The binder, a nanobody, covers a largely helical surface of a UBA domain-containing protein from Actinomycetota. On this surface, acidic side chains flank a patch of hydrophobic ones, and the end of the target chain lies nearby.

Target sequence: MTTRTPIAPSRAERERDGVTSWRVERLLAAGYDAEAALVLALDRDVDLHRAISLLERGCPPDTALQILF

Starting nanobody sequence: EVQLVESGGGLVQAGESLRLSCAASGSIFNILSMGWYRQPPGKQREGVAAITHGDFTNYAESVKGRFAISKANAKNTVYLQMNSLRPEDTAVYYCKVLKRRSQYWGQGTQVTVSS

Predicted structure:
Amino acid sequence: MTTRTPIAPSRAERERDGVTSWRVERLLAAGYDAEAALVLALDRDVDLHRAISLLERGCPPDTALQILF
Amino acid sequence: EVQLVESGGGLVQAGESLRLSCAASGSIFNILSMGWYRQPPGKQREGVAAITHGDFTNYAESVKGRFAISKANAKNTVYLQMNSLRPEDTAVYYCKVLKRRSQYWGQGTQVTVSS
Repeated sequence: MTTRTPIAPSRAERERDGVTSWRVERLLAAGYDAEAALVLALDRDVDLHRAISLLERGCPPDTALQILF
Repeated sequence: EVQLVESGGGLVQAGESLRLSCAASGSIFNILSMGWYRQPPGKQREGVAAITHGDFTNYAESVKGRFAISKANAKNTVYLQMNSLRPEDTAVYYCKVLKRRSQYWGQGTQVTVSS
């Protein structure tokens, strides 16, 4: 049995969390809801510009999510 | 093939609290997130809160600081603690499970907040 002690986030983890927060803000501004913005921001394979472009071109957010995944 | 059962709705006075629960069953593997949505009378459904597998959360601005989403992984259950309720929080609340290629919705639970 392993015991886990919480540790402070590393510098790389803090930098990643900051980038994720920025991605969430951009996705919310484009029109994604709280859940979609969160899951898209966390997915490193999702191109932020492509996600934003889909909504800017009038793609419904649910359809954009299906396309991006 | 994910079944969702919401509970905990009801009638409360402004300023009071409610806790909603949503239990997921069926094909519960590979869930990306679980979330809460609400549909106020005469308005479009809107996102309220979401929590990912990795415990990241996000909230609609209108509920930040008042609502808290949490989960119990062993029960495949998500909770929404709703504090300091206001009449404008009156809505049918829906649980949602998001997978990569699919999403599943509960039947909804009514929350009514009177002044």

All structures and binding outcomes described here are computed, and none has been measured. Residues are numbered sequentially along each chain, not by an antibody scheme, and belong to the binder unless marked as the target's.

In the starting model, target Glu35 receives hydrogen bonds from Ser33 and Tyr37, forms a salt bridge with Lys96, and lies against Ala50 and Leu98. Tyr37 also hydrogen-bonds to target Asp33. The CDR2 loop covers target Ala34, Leu38 and Leu42, while CDR3 reaches target Val39, Asp43, Gln66 and Phe69.

The first mutant changes Tyr59 to Asp in CDR2, where the tyrosine only grazes target Ala34. It comes out behind the starting design in the prediction. Asp59 makes no lasting contact, and Tyr37 loses its packing against target Glu35, so the cost may be indirect.

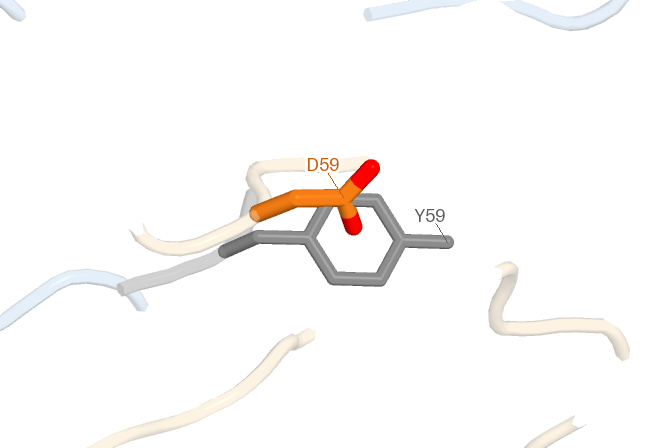
Tyr59 to Asp, with the old side chain gray and the new one orange; target residues, blue in close-ups, are too distant to appear here. Here and below, any dashes link polar atoms that lie close in one sampled model; the text follows the consensus of the predictions, so the two can differ.

Met34 to Phe alters a CDR1 residue in marginal contact with target Glu35. The replacement is expected to enhance affinity and is carried forward in the best design so far. Phe34 is just as peripheral, so the contacts do not explain the gain; the ring may improve packing within the nanobody.

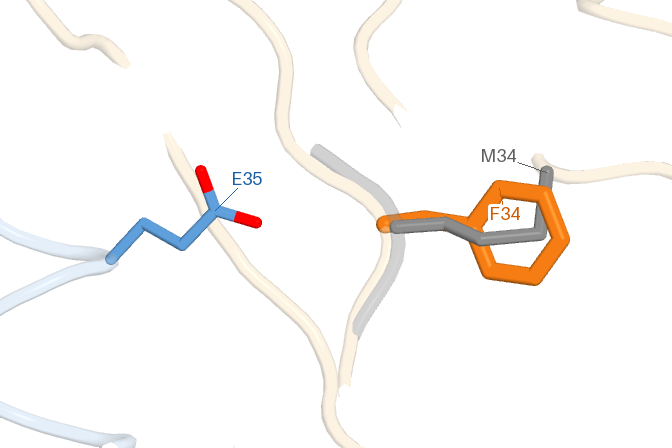
Met34 to Phe, beside target Glu35.

The next mutant combines Ala50 to Asp and Thr52 to Val in CDR2 with Arg101 to Ile in CDR3. Ala50 rests on target Glu35, Thr52 meets target Leu38 and Leu42, and Arg101 hydrogen-bonds to the backbone of target Phe69. It falls far behind the best design so far in the prediction, with no reliable binding position. Repulsion between Asp50 and target Glu35 is plausible, though the replacements are not tested separately.

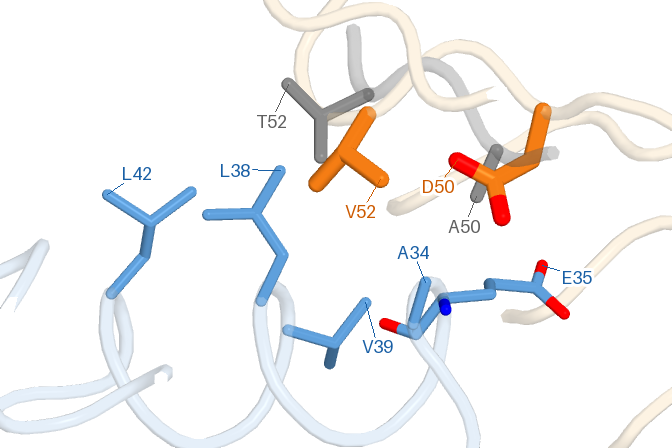
Thr52 to Val and Ala50 to Asp, with target Ala34, Glu35, Leu38, Val39 and Leu42.

Gly35 to Pro, Phe56 to Tyr and Arg100 to Ala span all three loops. Gly35 brushes target Glu35, Phe56 covers target Leu38 and Leu42, and Arg100 pairs with target Asp43 while leaning on target Phe69. The set is expected to reduce affinity greatly, and the complex cannot be modelled with confidence. Backbone strain from proline or the missing salt bridge could contribute.

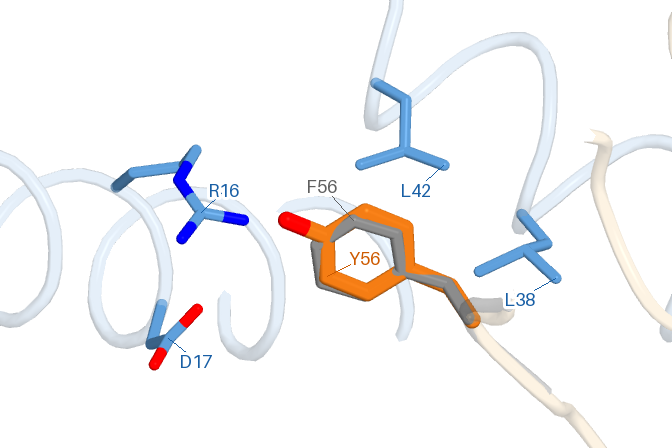
Phe56 to Tyr, overlaid on the earlier pose, with target Arg16, Asp17, Leu38 and Leu42.

Gly35 to Trp changes only the CDR1 glycine at the edge of target Glu35. This mutant comes out far behind in the prediction and has no dependable pose. The bulky indole probably takes up room that the target glutamate and its helix need.

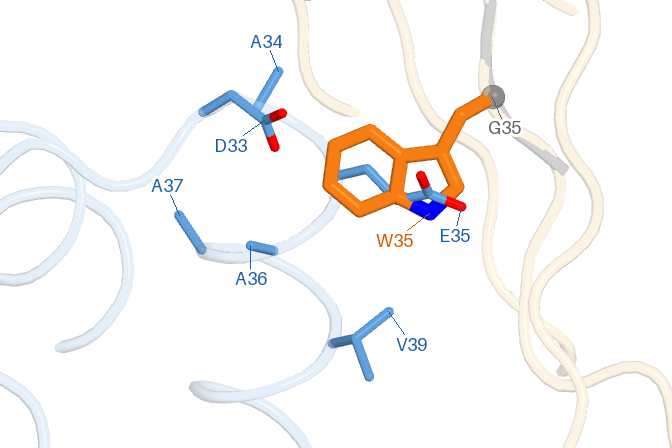
Gly35 to Trp, overlaid on the earlier pose, with target Asp33 through Ala37 and Val39.

Leu32 to Phe, Asn58 to Leu and Leu98 to Met are introduced together. Leu32 in CDR1 touches target Phe69, and Leu98 in CDR3 touches target Glu35 and Val39. Asn58 in CDR2 lies against target Ala34 and Leu38, hydrogen-bonding to the backbone of the former. Predicted affinity drops sharply. In a shifted pose, Phe32 adds target Val39, Leu58 adds target Val24 and Leu28, and Met98 adds target Leu65 and Phe69. However, the hydrogen bonds from positions 58 and 101 disappear, as does the packing of Lys96 against target Glu35. Broader hydrophobic contact apparently fails to compensate.

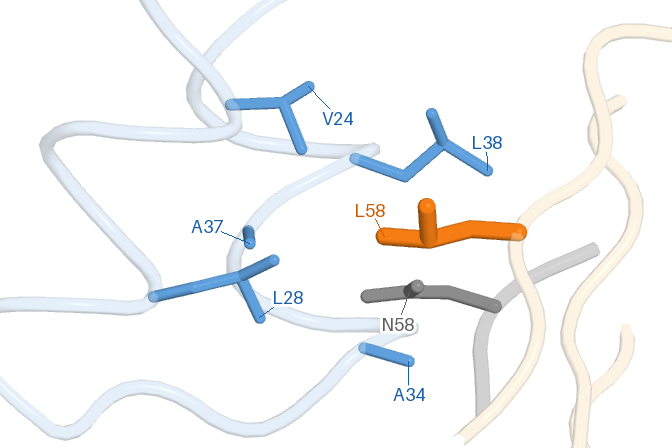
Asn58 to Leu, with target Val24, Leu28, Ala34, Ala37 and Leu38.

Leu98 to Phe puts an aromatic ring where leucine meets target Glu35 and Val39. It is expected to reduce affinity substantially. No trustworthy arrangement of the two chains emerges, which suggests that a large, flat side chain fits this spot poorly.

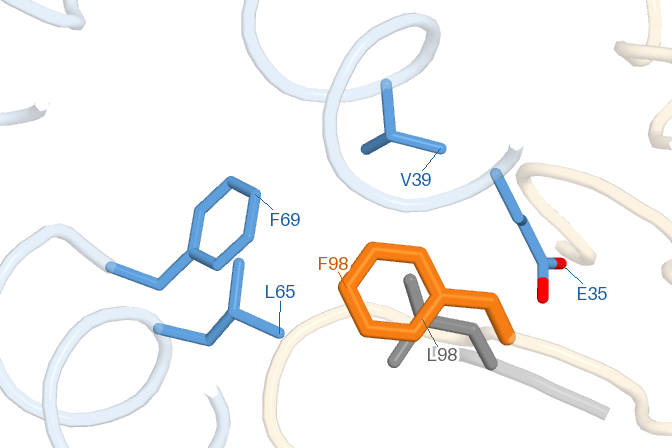
Leu98 to Phe, with target Glu35, Val39, Leu65 and Phe69.

Leu98 to Ile keeps the size of the side chain against target Glu35 and Val39 but moves its branch. The mutant comes out far behind in the prediction. Ile98 trades target Val39 for target Leu65, and Lys96 loses both its packing and its salt bridge with target Glu35. Leucine's shape may help keep that charge pair aligned.

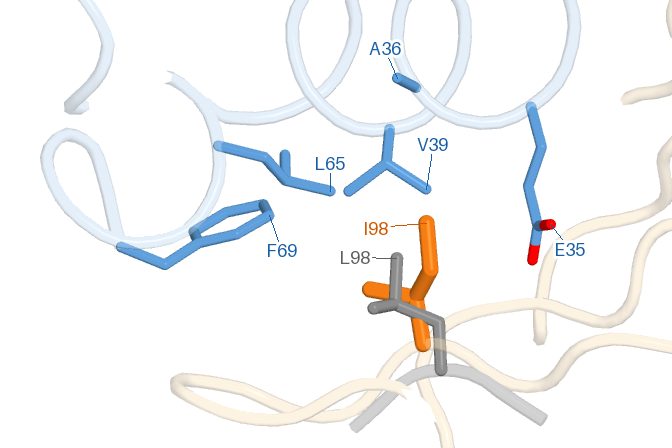
Leu98 to Ile, with target Glu35, Ala36, Val39, Leu65 and Phe69.

Within CDR3, Lys96 to Thr, Leu98 to Ile and Arg101 to Gln alter the residues that pair with target Glu35, cover target Val39 and bond to the backbone of target Phe69, respectively. The prediction puts this mutant far behind and leaves its placement uncertain. Ile98 is already costly alone, and threonine cannot supply the positive charge of lysine.

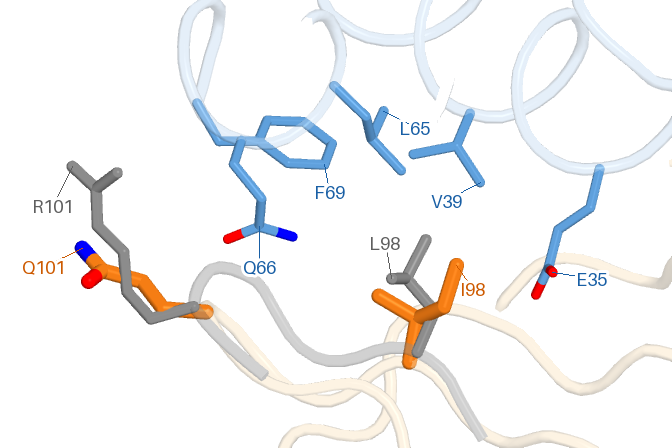
Leu98 to Ile and Arg101 to Gln, overlaid on the earlier pose, with target Glu35, Val39, Leu65, Gln66 and Phe69.

Another mutant carries Thr57 to Ala, Asn58 to Ala and Arg100 to Phe. Thr57 only skims target Leu38, whereas Asn58 bonds to the backbone of target Ala34 and Arg100 pairs with target Asp43. A large reduction in affinity is expected, and the binder finds no convincing position. Removing polar links from two loops at once is a likely cause.

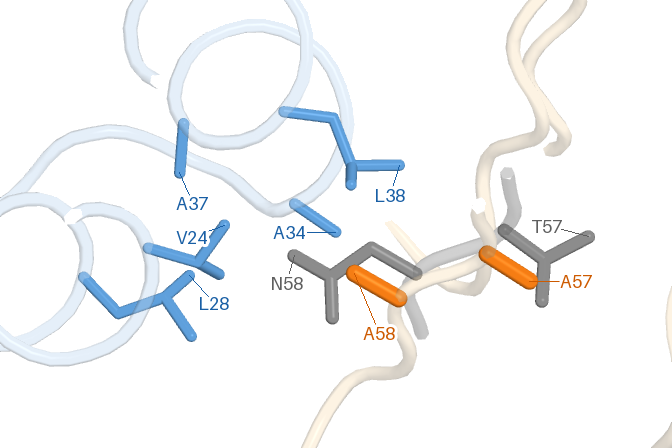
Asn58 to Ala and Thr57 to Ala, with target Val24, Leu28, Ala34, Ala37 and Leu38.

Leu98 to Asn exchanges the hydrocarbon against target Glu35 and Val39 for an amide of similar outline. It comes out far behind in the prediction, without a well-defined complex. Shape alone seems insufficient, probably because burying an amide beside a valine costs it favorable interactions with water.

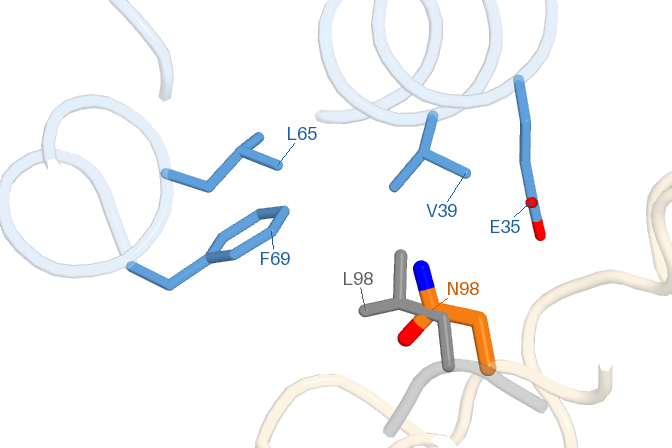
Leu98 to Asn, with target Glu35, Val39, Leu65 and Phe69.

Phe34 to Tyr and Tyr59 to Arg, at positions that graze target Glu35 and Ala34 respectively, accompany Leu98 to Phe over target Glu35 and Val39. The combination is expected to reduce affinity greatly and yields no reliable pose. Phe98 does the same by itself, so little can be inferred about the other two replacements.

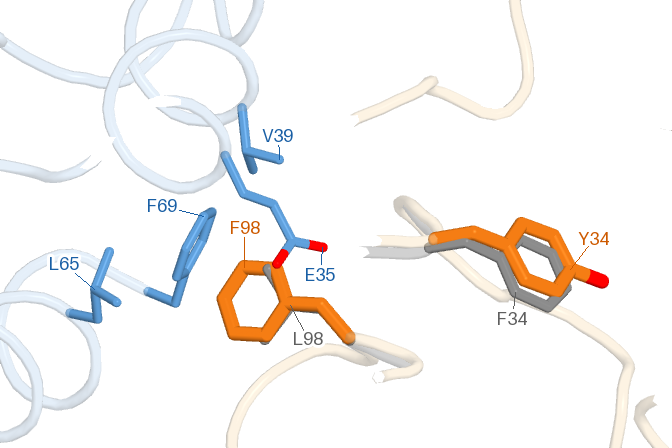
Leu98 to Phe and Phe34 to Tyr, with target Glu35, Val39, Leu65 and Phe69.

Gly35 to Ala, Thr52 to Asn and Thr57 to Ser follow. Gly35 and Thr57 lightly touch target Glu35 and Leu38 respectively, and Thr52 sits on target Leu38 and Leu42. The mutant comes out about level in the prediction and is not carried forward. Ala35 now presses against target Glu35, Asn52 keeps only target Leu42, and Phe56 exchanges target Leu38 for target Asp17. Position 35 appears to have room for a methyl group, although gains and losses may cancel here.

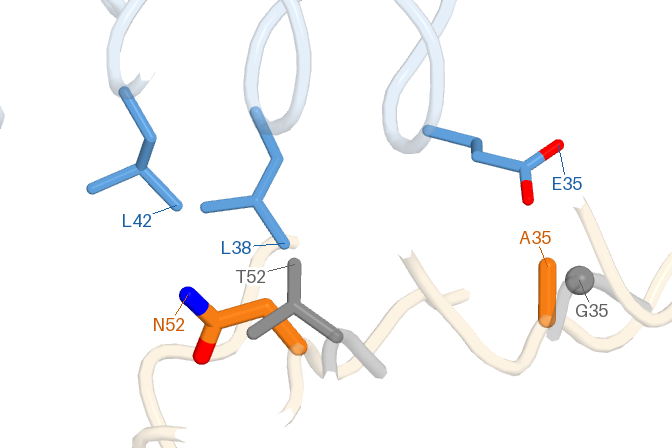
Thr52 to Asn and Gly35 to Ala, with target Glu35, Leu38 and Leu42.

Lys96 to Asp reverses the charge of the residue paired with target Glu35. Modelled affinity falls steeply, and the binder cannot be placed with confidence. The simplest reading is that an attraction has become a repulsion between two carboxylates.

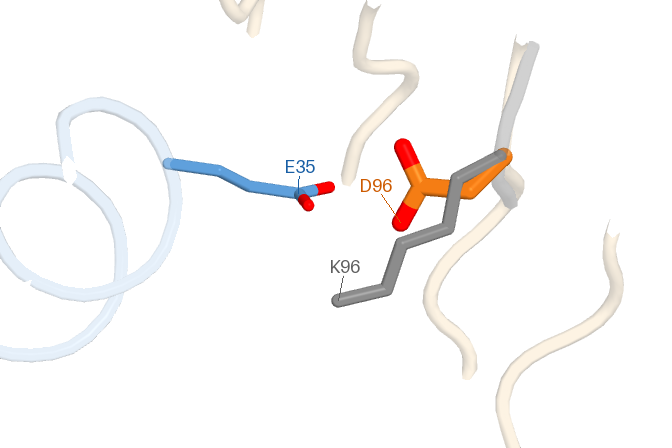
Lys96 to Asp, overlaid on the earlier pose, with target Glu35.

Phe56 to Leu, Lys96 to Asp and Arg100 to Leu change the ring over target Leu38 and Leu42 and the partners of target Glu35 and Asp43. This mutant comes out far behind in the prediction, with its binding mode unresolved. Asp96 could account for that alone, masking any effect of the two leucines.

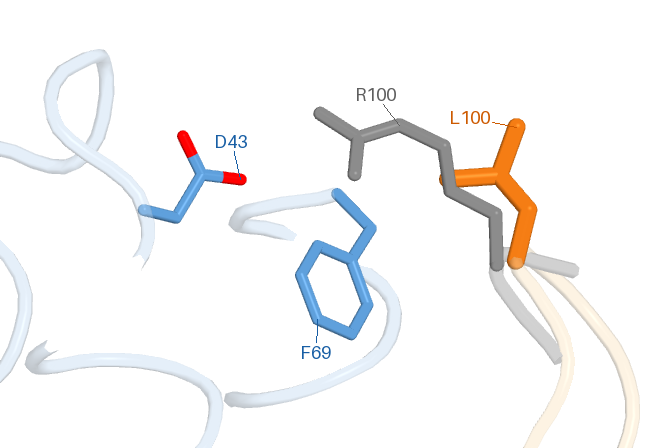
Arg100 to Leu, overlaid on the earlier pose, with target Asp43 and Phe69.

Phe56 to Trp and Asn58 to Tyr enlarge the CDR2 residues covering target Ala34, Leu38 and Leu42, while Arg100 to Met changes the neighbor of target Asp43 and Phe69. Together they are expected to reduce affinity greatly. The binder shifts: Trp56 keeps only target Leu42, Tyr58 touches target Met1, Val24, Leu28 and Ala34, and Met100 retains target Phe69. New hydrogen bonds form around target Glu35, and Lys96 gains a salt bridge with target Asp33. These gains apparently do not offset the loss of the Asn58 hydrogen bond, the Arg100 salt bridge and the contact of Thr52 with target Leu42.

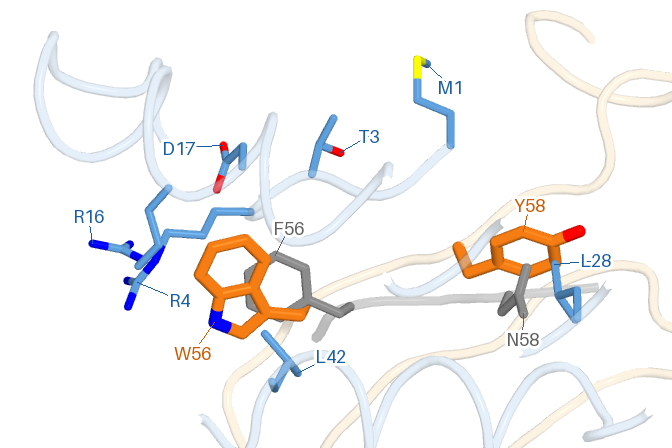
Asn58 to Tyr and Phe56 to Trp, with target residues including Met1, Leu28 and Leu42.

Phe56 to Ile, Asn58 to Val and Leu98 to Ile put beta-branched side chains at positions that cover target Ala34, Glu35, Leu38, Val39 and Leu42. The mutant lands far behind in the prediction. All three positions keep their packing partners, and contacts are added, including those of Ile98 and Gln103 with target Leu65. Yet the hydrogen bond from position 58 is gone, and Lys96 loses its salt bridge, as it does with Ile98 alone. That replacement may therefore explain much of the result.

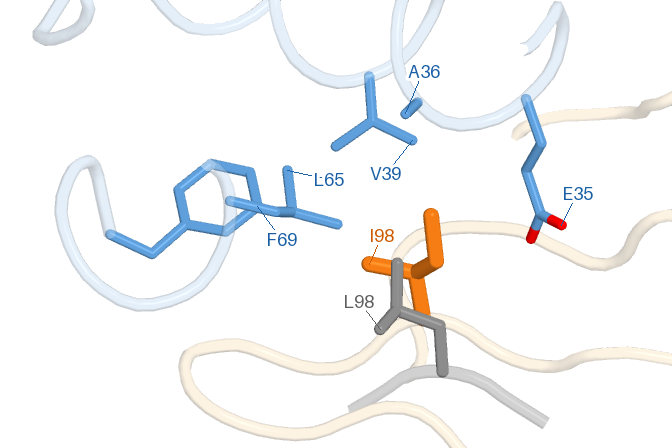
Leu98 to Ile in the triple mutant, with target Glu35, Ala36, Val39, Leu65 and Phe69.

Asn30 to Gly in CDR1 and His53 to Ser in CDR2 affect residues with no persistent target contact, and come with Phe56 to Glu over target Leu38 and Leu42. The set is expected to reduce affinity. Glu56 still reaches both leucines, but Leu98 loses contact with target Glu35, and Arg101 loses its bond to target Phe69. These losses lie in an unchanged loop and cannot be assigned to any one replacement.

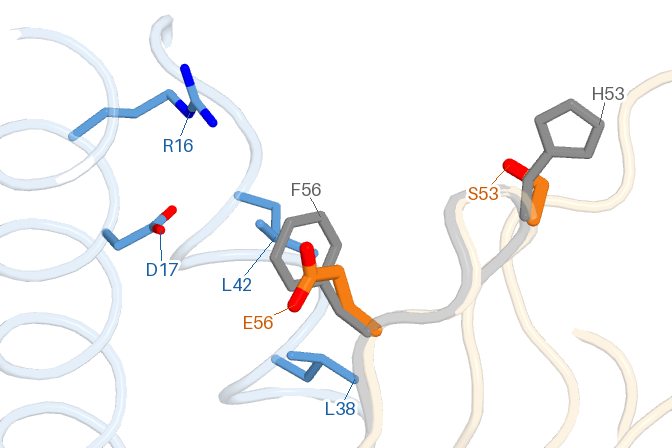
Phe56 to Glu and His53 to Ser, with target Arg16, Asp17, Leu38 and Leu42.

Thr52 to Ala and Phe56 to Glu, both over target Leu38 and Leu42, are combined with Arg101 to Lys, at the hydrogen bond to the backbone of target Phe69. This mutant comes out ahead in the prediction, and all three replacements are kept. Ala52 touches target Leu38, Glu56 touches target Leu42, and Lys101 preserves the hydrogen bond. The contacts do not explain the gain, and because Glu56 also occurs in a mutant that falls behind, the accompanying replacements seem to matter.

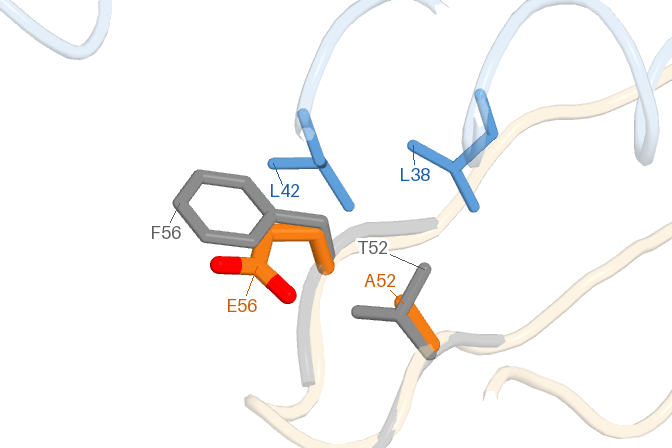
Phe56 to Glu and Thr52 to Ala, with the old binder overlaid on the new pose, beside target Leu38 and Leu42.

The best design overall carries Met34 to Phe, Thr52 to Ala, Phe56 to Glu and Arg101 to Lys. It comes out far ahead of the starting nanobody in the prediction, and its interface is modelled with confidence.

Final nanobody sequence: EVQLVESGGGLVQAGESLRLSCAASGSIFNILSFGWYRQPPGKQREGVAAIAHGDETNYAESVKGRFAISKANAKNTVYLQMNSLRPEDTAVYYCKVLKRKSQYWGQGTQVTVSS

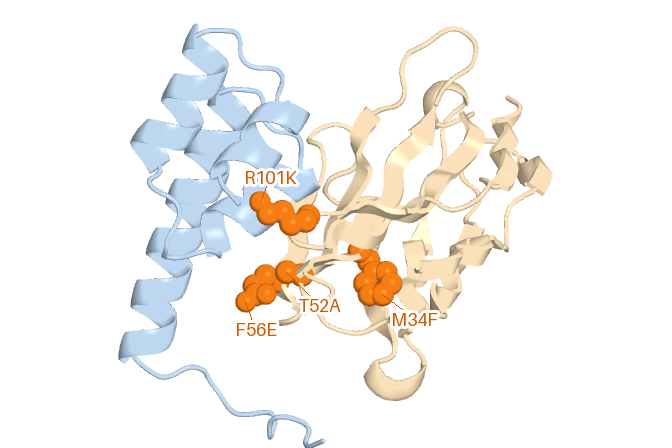
The whole final complex, with the target pale blue, the binder pale orange and the side chains that differ from the start as orange spheres.

The predictions favor a binder organized around target Glu35, with hydroxyl groups from Ser33 and Tyr37, a positive charge from Lys96, and small residues at positions 35 and 50. Position 98 is best served by leucine, since isoleucine, phenylalanine and asparagine each greatly reduce expected affinity on their own. The favored designs also keep Asn58 bonded to the backbone of target Ala34, Arg100 paired with target Asp43, and both Leu32 and a basic residue at position 101 against target Phe69, although these positions are varied only in combinations.

There is more latitude over target Leu38 and Leu42, where Ala52 and Glu56 are favored together with Lys101. Phe34, at the margin of the interface, is the only replacement with a predicted benefit in isolation. The predictions argue against crowding target Glu35, placing acidic side chains beside it, or trading hydrogen bonds and salt bridges for a wider hydrophobic footprint.